Engineer: Our target is a RelE/ParE-family toxin from a type II toxin-antitoxin system in Gemmatimonadota.
Target sequence: MKQARFQIRYEPEVTGFIAKLAKVPQKQVERDFEKLAGRGLKARPPLTGHIEGPIWELRSKVAGYGLYRIFYYRDGAASFHAFYPYHKKDNRLPNRVRVEVLGRYEQLTGKKP
Starting antibody Fv, heavy then light chain: VH: EVKLVESGGGLVKPGGSLKLSCTASGITIRYNYMSWVRQIPEKRLEWVASIAFNGDTYYPDSVKGRFTISRDNVRNILYLQMSSLRSEDTALYYCARGGNLDYWGQGTLVTVSS VL: DIVMTQAAFSNPVTLGTSASISCRSTKSLLLSILGSNLYWYLQKPGQSPQLLIYQLSIRASGVPDRFSSSGSGTDFTLRISRVEAEDVGVYYCAQFYKYLYTFGGGTKLEIK

Co-folded model of the target and the binder:
């Protein structure tokens, strides 16, 4: 059984963030979104990671630039919604960012994660 | 239900200052991308400021250095501090929610005239 | 700077027929794999703007499927099939790139 390619919808903050990146990390993030679209629900580490409830992250590690993390959730049968960009070299997700991501998810969906 | 109510508009002389407020309910400003957009008397819409949920701010060159967007996350209020006002800043000022600007208030009128 | 240009008026249309509203940018908009940050808004008489279309072609929640949008490069079109009286107003295109929005001048849709 062949999985359909996922559509990815983006909050403008995500596209604005990507558009401002240096060329190398920008291309890597774009390639990783293409992988996410193609793999859909089969996407797995190191490309993706689970955060909490319906919330996942796309992970783009770029030598010399660190780890780019873009949070998303499934908003349809074959659709993801990317809604929160984050970049730090530290692999640990700070508690304040986790709270912001959960709060943003609730504001976007009307649902608690 | 989402509700955005702008206030603080009025008549001001060129070179003057004014602070606009947008009181929000039904959304939490801290978790939303928020913007000010103005409508110039000839129907033209012009974006003038945004604040991202992480606190980063953005402005077009036309107002950069003169306008400051800020927020009070406890009181759930968005602000636009305007200074060095010019006649071309005369407009109806809306606050708008989200990066797609998917909800707009009713606006507050700012008139800059000598 | 990217300037979005619209004619101030559409040709008046008969109820139940189709209308098209054009929007042109001064520079080619790159429609990348992340989709276009091209928007359409409607401002009905006496009301604030309301979102119709985002990401070039995605209808906002509650927007009927008789609204559609397409385009590439410098040319973008909003199409309204089977125009209804409630569609009267001013239509604005807008683009977003690197955290900056720019709006077209608006096109007024008129009914015959």
């Amino acid at each position: 059984m062949k999985q359909a390619r996922f559509q990815i919808r983006y909050e403008p903050e995500v596209t604005g963030f990507i558009a401002k990146l240096a060329k190398v990390p920008q291309k890597q993030v774009e390639r990783d979104f293409e992988k996410l679209a193609g793999r859909g629900l089969k996407a797995r580490p190191p490309l993706t990671g689970h955060i909490e409830g319906p919330i996942w992250e796309l992970r783009s590690k770029v030598a010399g630039y660190g780890l780019y993390r873009i949070f998303y959730y499934r908003d349809g049968a074959a659709s993801f919604h990317a809604f929160y960009p984050y970049h730090k070299k530290d692999n640990r997700l700070p508690n304040r960012v986790r709270v912001e991501v959960l709060g943003r998810y609730e504001q976007l969906t009307g649902k608690k994660p | 239900e989402v509700k955005l109510v702008e206030s603080g508009g009025g008549l001001v002389k060129p070179g003057g200052s004014l602070k606009l407020s947008c009181t929000a309910s039904g959304i939490t400003i801290r978790y939303n991308y928020m913007s000010w957009v103005r409508q110039i008397p000839e129907k033209r819409l012009e974006w003038v400021a945004s604040i991202a949920f992480n606190g980063d701010t953005y402005y077009p060159d036309s107002v950069k250095g003169r306008f400051t967007i800020s927020r009070d996350n406890v009181r759930n209020i968005l602000y636009l501090q305007m200074s060095s006002l010019r006649s071309e800043d005369t407009a109806l000022y809306y606050c708008a929610r989200g990066g797609n600007l998917d909800y707009w208030g009713q606006g507050t009128l700012v008139t800059v005239s000598s | 700077d990217i300037v979005m240009t619209q004619a101030a008026f559409s040709n008046p249309v008969t109820l139940g027929t189709s209308a098209s509203i054009s929007c042109r940018s001064t520079k080619s908009l790159l429609l990348s794999i992340l989709g276009s940050n091209l928007y359409w808004y409607l401002q009905k008489p006496g009301q604030s703007p309301q979102l119709l279309i985002y990401q070039l072609s995605i209808r906002a929640s509650g927007v009927p499927d008789r609204f559609s949008s397409s385009g590439s490069g410098t040319d973008f079109t909003l199409r309204i099939s089977r125009v209804e009286a409630e569609d009267v107003g001013v239509y604005y295109c807008a683009q977003f790139y690197k955290y900056l929005y720019t709006f077209g001048g608006g096109t007024k849709l008129e009914i015959k």
Where does the antibody sit?

Analyst: It covers a mostly helical face of the toxin: Pro12 to Lys20, Glu30 to Glu34 and Val99 to Leu108, with Arg9, Tyr10 and Tyr84 on nearby strands. Heavy CDR1 lies over Glu100, Gly103, Arg104 and Gln107, while the light chain covers the helix from Glu13 to Lys20. Charges of both signs sit among greasy patches. Antibody residues are numbered sequentially along each chain. Structures and outcomes alike are computed, not measured: they are a model's own judgement of how well the interface holds together.

Engineer: The first mutant carries two heavy-chain substitutions, Tyr31 to Phe in CDR1 and Gly98 to Asn in CDR3. How does it compare with the starting design?

Analyst: It is predicted to improve binding, and it becomes the baseline. Tyr31 packs against the target's Glu100, Gly103 and Gln107, and its backbone hydrogen-bonds to Arg104. Phe31 keeps all of that and adds Val99, perhaps because a purely nonpolar ring suits that residue. Gly98 makes no steady contact; Asn98 just reaches Arg104. The two changes aren't separated.

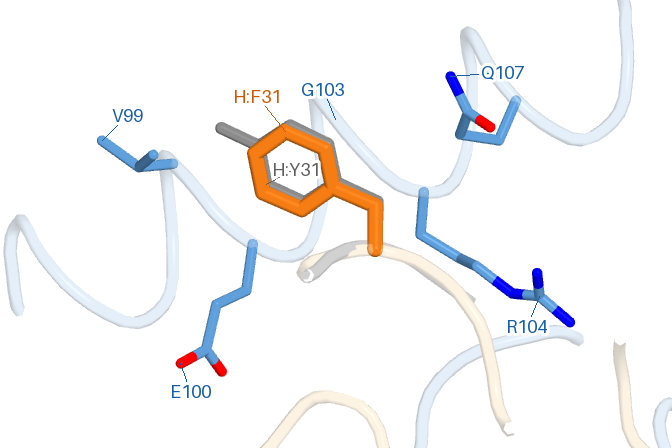
Heavy Tyr31 to Phe, with the old side chain in gray, the new one in orange and target residues Val99, Glu100, Gly103, Arg104 and Gln107 in blue. In every panel, a dashed line is a polar contact in that particular model; the text follows the consensus of the predictions, so the two can differ.

Engineer: Next, heavy Phe53 to Arg in CDR2, with light Ile58 to Tyr in CDR2.

Analyst: This mutant is predicted to impair binding severely, so the baseline stays. Phe53 packs on the toxin's Glu13, Tyr84 and Arg104. Arg53 gains a salt bridge with Glu13 but sits close to Arg104, and that like charge may be part of the cost. On the light chain, Ile58 packs on Arg9, whereas Tyr58 only grazes Gln7. Either substitution could be responsible.

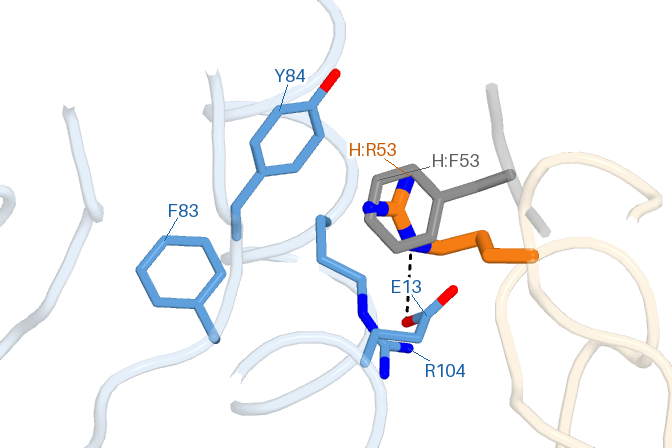
Heavy Phe53 to Arg, shown with target residues Glu13, Phe83, Tyr84 and Arg104.

Engineer: What about heavy Gly99 to Pro in CDR3, together with light Gln55 to Tyr in CDR2 and light Phe96 to Leu in CDR3?

Analyst: Binding is predicted to be strongly impaired, and the baseline is unchanged. In the baseline, Gly99 lightly touches the target's Pro12 and Glu13, the Gln55 side chain hydrogen-bonds to the backbone of Tyr10, and Phe96 packs on Pro12 and Gly16. The model can't place this mutant reliably, so its new contacts can't be read. Proline may strain a loop that glycine leaves flexible, but three changes at once leave the cause open.

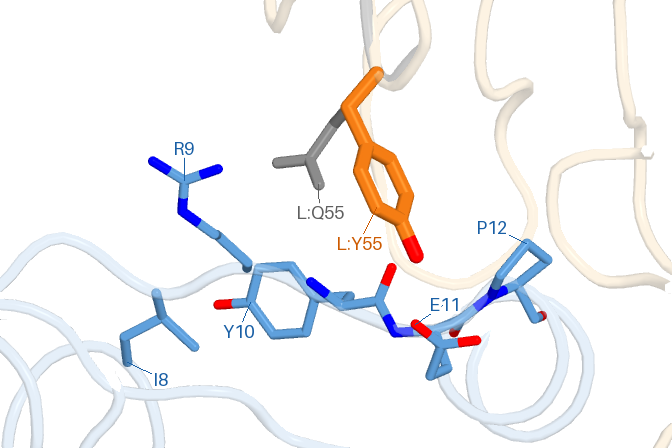
Light Gln55 to Tyr, with the variant laid onto the earlier design's pose, near target residues Ile8, Arg9, Tyr10, Glu11 and Pro12.

Engineer: Two neighbours in heavy CDR1 now: Arg30 to Ser and Phe31 to Asn.

Analyst: That pair is predicted to impair binding, and the baseline holds. Arg30 only skims the target's Val99, and Ser30 reaches nothing steadily. Asn31 keeps the backbone hydrogen bond to Arg104 and the packing on Gln107, but gives up Val99, Glu100 and Gly103. Thr28 also loses its hydrogen bonds to Gln107. A likely reason is that a small polar side chain covers less surface than a phenyl ring, though the two changes came together.

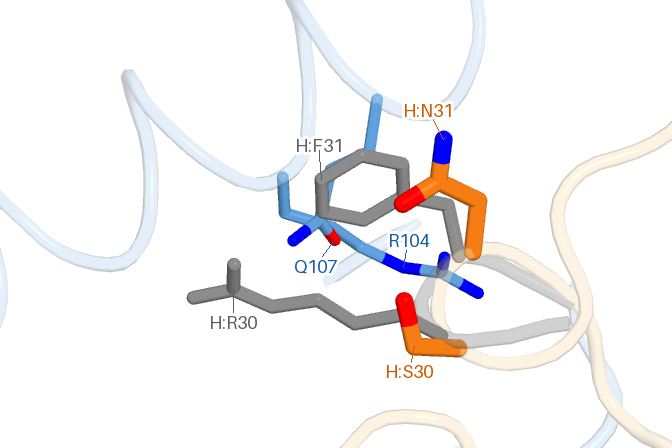
Heavy Phe31 to Asn and Arg30 to Ser, with the old binder laid onto the new pose, near target residues Arg104 and Gln107.

Engineer: Then heavy Ile27 to Thr, at the start of CDR1, with light Tyr99 to Leu in CDR3.

Analyst: Predicted binding is about the same, and the baseline is kept. Thr27 gains a hydrogen bond to the toxin's Gln107, but Thr28 loses its own bonds there. Tyr99's side chain hydrogen-bonds to the backbone of Glu13 and Phe17; Leu99 can't, yet it still packs on Gly16 and Lys20. Perhaps that remaining greasy contact cushions the loss, or the two substitutions offset each other.

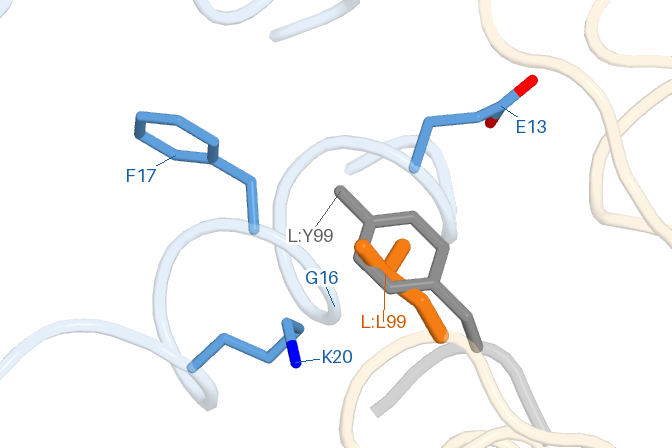
Light Tyr99 to Leu, shown with target residues Glu13, Gly16, Phe17 and Lys20.

Engineer: Heavy Phe53 comes up again, this time to Pro and on its own.

Analyst: This one is predicted to improve binding and becomes the new baseline. The contacts don't explain it: Phe53 packs on the target's Glu13, Tyr84 and Arg104, while Pro53 makes only light contact with Glu13, Glu100 and Arg104. Nearby, Asn32 starts to pack on Gln107 as Phe31 leaves it. A stiffer loop might be the benefit, but that is a guess.

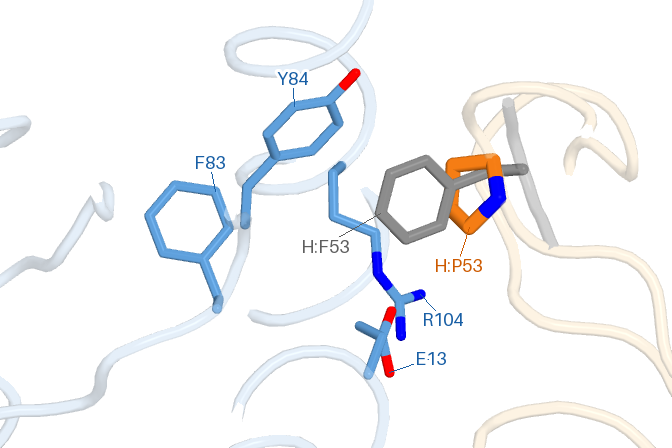
Heavy Phe53 to Pro, shown with target residues Glu13, Phe83, Tyr84 and Arg104.

Engineer: Suppose heavy Phe31 goes back to Tyr while light Phe96 also becomes Tyr.

Analyst: The mutant is predicted to impair binding, so the baseline remains. Tyr31 swaps packing on the target's Val99 for packing on Gln107. Tyr96 looks better on paper, with a side-chain hydrogen bond to the backbone of Pro12 and added packing on Gly16. Elsewhere, though, heavy Asn32 loses its hydrogen bond to Arg104 and light Tyr99 loses its contacts with Glu13. Those losses may outweigh the gains; this pair can't say which substitution matters.

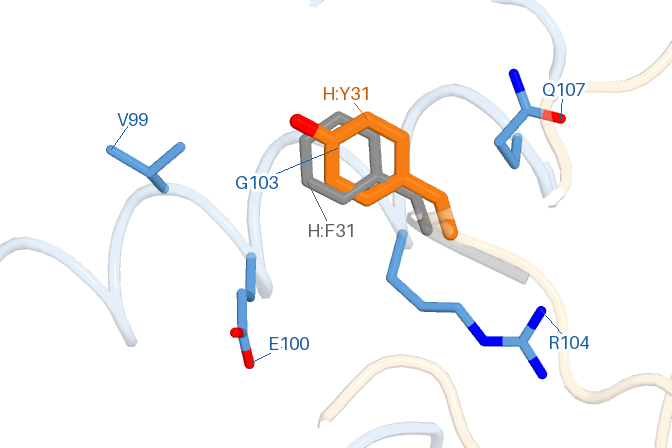
Heavy Phe31 to Tyr, shown with target residues Val99, Glu100, Gly103, Arg104 and Gln107.

Engineer: Three on the light chain: Ile33 to Pro in CDR1, Gln55 to Val and Phe96 to Val.

Analyst: Binding is predicted to be strongly impaired, and the baseline stands. Ile33 packs on the toxin's Glu30, Phe33 and Glu34, Phe96 packs on Pro12, and Gln55 brushes Ile8 to Tyr10. Again the model gives no trustworthy placement for the mutant. Shorter side chains at 33 and 96 probably cover less of the target, but the blame can't be divided.

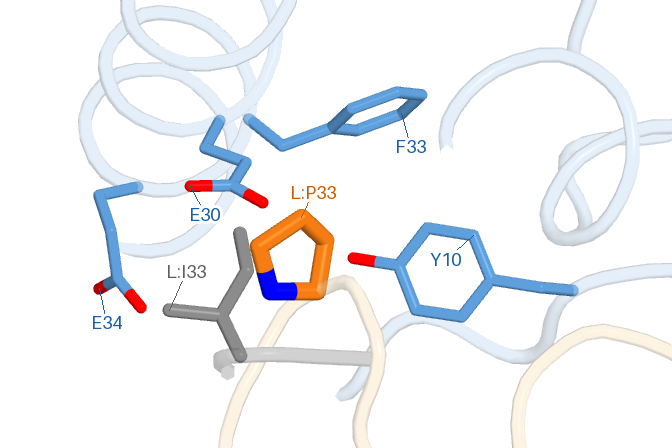
Light Ile33 to Pro, shown with target residues Tyr10, Glu30, Phe33 and Glu34.

Engineer: And heavy Phe31 to Tyr with nothing else changed?

Analyst: Alone, it is still predicted to impair binding, and Phe31 stays in the baseline. Tyr31 keeps Glu100, Gly103 and the backbone hydrogen bond to Arg104, and gains packing on the target's Gln107, but loses Val99. The added hydroxyl may suit that nonpolar residue less well. Small gains elsewhere, such as light Asn37 packing on Thr15, don't make up for it.

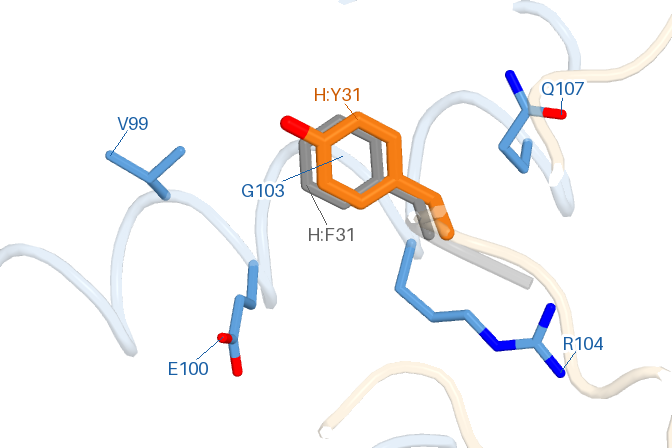
Heavy Phe31 to Tyr as a single substitution, shown with target residues Val99, Glu100, Gly103, Arg104 and Gln107.

Engineer: The same Phe31 to Tyr, now with heavy Ala52 to Leu in CDR2 and light Ile58 to Asp?

Analyst: This combination is predicted to improve binding, and all three changes enter the baseline. Tyr31 again gives up Val99. Leu52 lightly touches the target's Glu13, where Ala52 reaches nothing. Asp58 has less contact with Arg9 than Ile58, though its opposite charge may suit that arginine. Heavy Tyr33 also comes to pack on Pro12, and light Phe96 on Gly16. Since Tyr31 alone was unfavorable, the gain probably comes from Leu52, Asp58 or the combination.

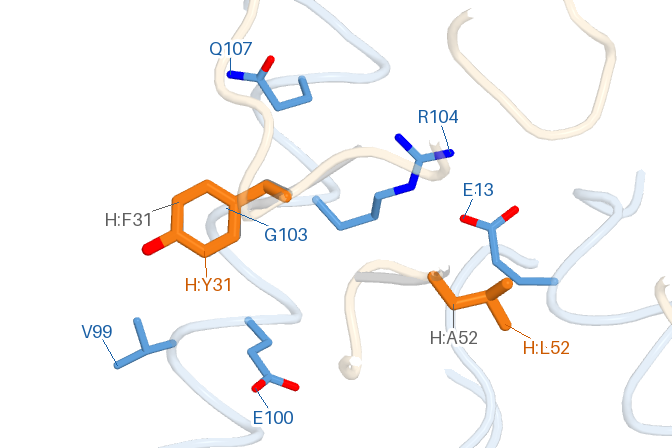
Heavy Phe31 to Tyr and Ala52 to Leu, shown with target residues Glu13, Val99, Glu100, Gly103, Arg104 and Gln107.

Engineer: Now an acid: heavy Tyr31 to Glu, with light Gln55 to Tyr.

Analyst: It is predicted to impair binding severely, and the baseline doesn't move. Glu31 loses the packing on the target's Glu100 and Gly103 and the backbone bond to Arg104, keeping only slight contact with Arg104 and Gln107. An acid near Glu100 is a plausible problem. Tyr55 actually gains packing on Arg9 and Tyr10, but that doesn't rescue the pair.

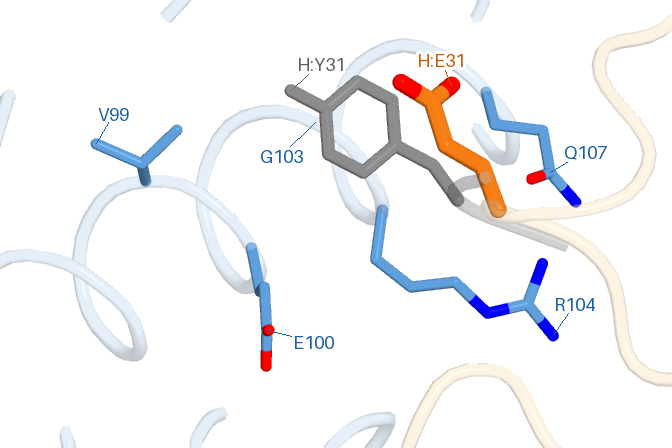
Heavy Tyr31 to Glu, shown with target residues Val99, Glu100, Gly103, Arg104 and Gln107.

Engineer: Light CDR3 next: Lys98 to Trp and Tyr99 to Gln.

Analyst: Binding is predicted to be much impaired, and the baseline stays put. Trp98 packs on the target's Ala19 and Lys20, just as Lys98 does. Gln99 keeps only Gly16, losing the hydrogen bonds to the backbone of Glu13 and Phe17 and the packing on Glu13, Phe17 and Lys20. Losing the aromatic ring is the likelier cause, though the pair isn't separated.

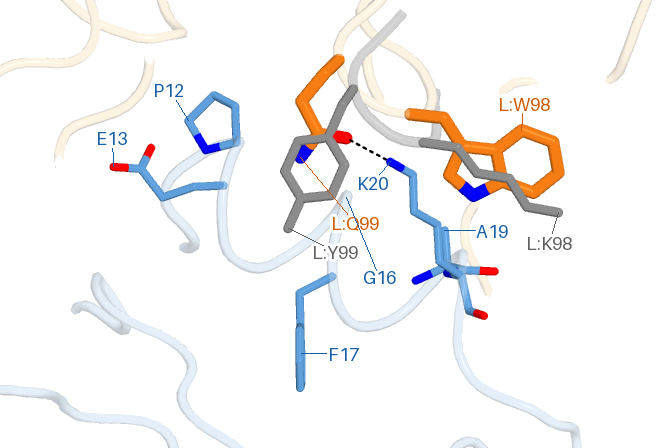
Light Tyr99 to Gln and Lys98 to Trp, shown with target residues Pro12, Glu13, Gly16, Phe17, Ala19 and Lys20.

Engineer: How about heavy Ile27 to Leu, light Asp58 to Glu and light Phe96 to Ile?

Analyst: There is little predicted change, and the baseline is retained. Leu27 grazes the target's Gln107 as Ile27 does. Glu58 forms a salt bridge with Arg9, which fits its charge, while Ile96 barely meets Pro12 and loses Gly16. A gain at 58 may be hiding a loss at 96.

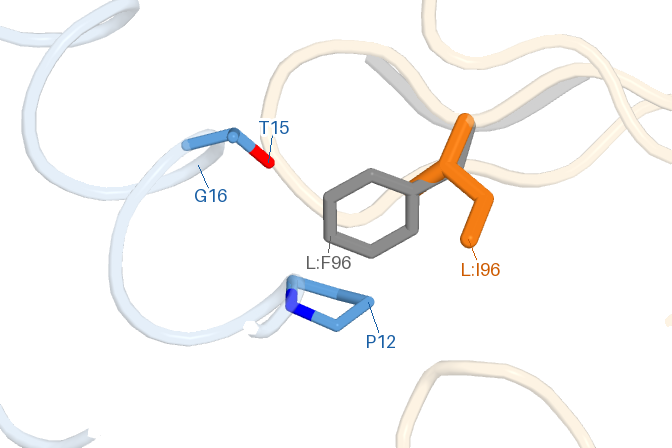
Light Phe96 to Ile, shown with target residues Pro12, Thr15 and Gly16.

Engineer: And heavy Pro53 back to Phe, with light Asp58 to Ile?

Analyst: That is predicted to impair binding badly, so Pro53 and Asp58 stay in the baseline. Phe53 packs on the target's Glu13 and Tyr84 but leaves Arg104, and Ile58 packs on Arg9. Meanwhile, heavy Asn98 loses its hydrogen bond to Arg104 and Tyr33 its packing on Pro12. The bulkier ring may disturb its neighbours, but the two reversals came together.

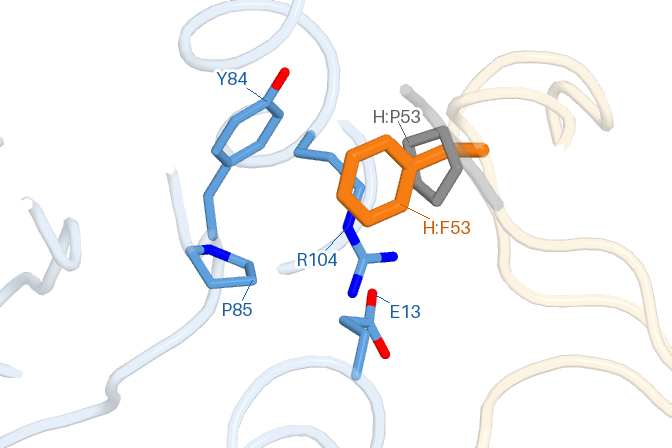
Heavy Pro53 to Phe, shown with target residues Glu13, Tyr84, Pro85 and Arg104.

Engineer: Heavy Asn100 to Ser, in CDR3?

Analyst: Predicted binding is essentially unchanged, and the baseline keeps Asn100. Asn100 packs on the target's Pro12, while the smaller Ser100 only brushes it. That contact seems to carry little weight.

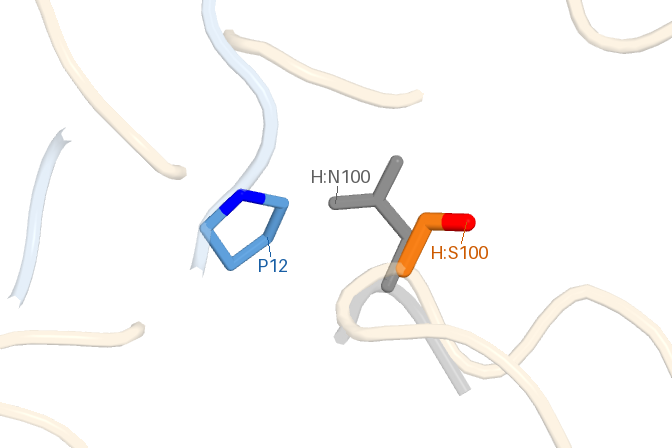
Heavy Asn100 to Ser, shown with target residue Pro12.

Engineer: Which design comes out on top?

Analyst: The baseline from the mutant that introduced Leu52 and Asp58. It is predicted to bind far better than the start, from which it differs by heavy Ala52 to Leu, Phe53 to Pro and Gly98 to Asn, and light Ile58 to Asp. Heavy Tyr31 is back to its original identity.
Final design, heavy then light chain: VH: EVKLVESGGGLVKPGGSLKLSCTASGITIRYNYMSWVRQIPEKRLEWVASILPNGDTYYPDSVKGRFTISRDNVRNILYLQMSSLRSEDTALYYCARNGNLDYWGQGTLVTVSS VL: DIVMTQAAFSNPVTLGTSASISCRSTKSLLLSILGSNLYWYLQKPGQSPQLLIYQLSDRASGVPDRFSSSGSGTDFTLRISRVEAEDVGVYYCAQFYKYLYTFGGGTKLEIK

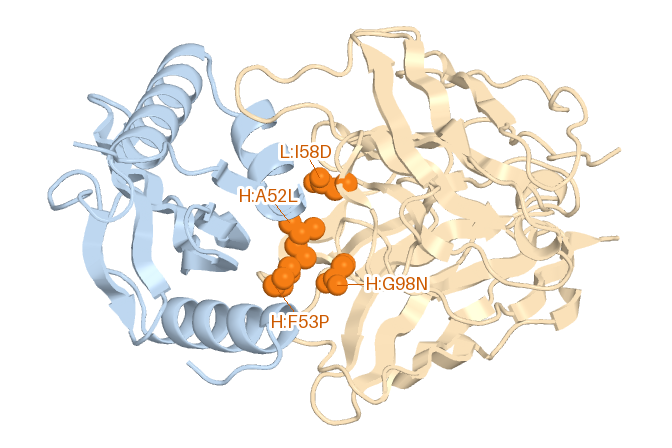
The whole final complex, with the target in pale blue, the binder in pale orange and the side chains that differ from the start as orange spheres.

Engineer: So what does this target want from a binder?

Analyst: At heavy 31, the predictions favor an aromatic ring over Glu100 and Gly103. Phe beat Tyr when tested alone, but hasn't been tried alongside Leu52 and Asp58; Asn and Glu fared worse, each with a partner change. At heavy 53, Pro is favored, and Arg near Arg104 looks risky. Asn98 can hydrogen-bond to Arg104, though its own effect isn't isolated.

On the light chain, an acid at 58 facing Arg9 looks suitable, with Asp and Glu both tolerated. Position 99 seems to want a side chain that packs along the helix at Gly16 and Lys20: Tyr does, Leu may suffice, and Gln came with a large loss. Phe96 and Ile33 supply greasy contact with Pro12 and with the Glu30 to Glu34 helix, but their replacements were never tested alone. Above all, the predictions advise against judging a substitution by its own contacts: Pro53 touches less than Phe53, yet is predicted to bind better.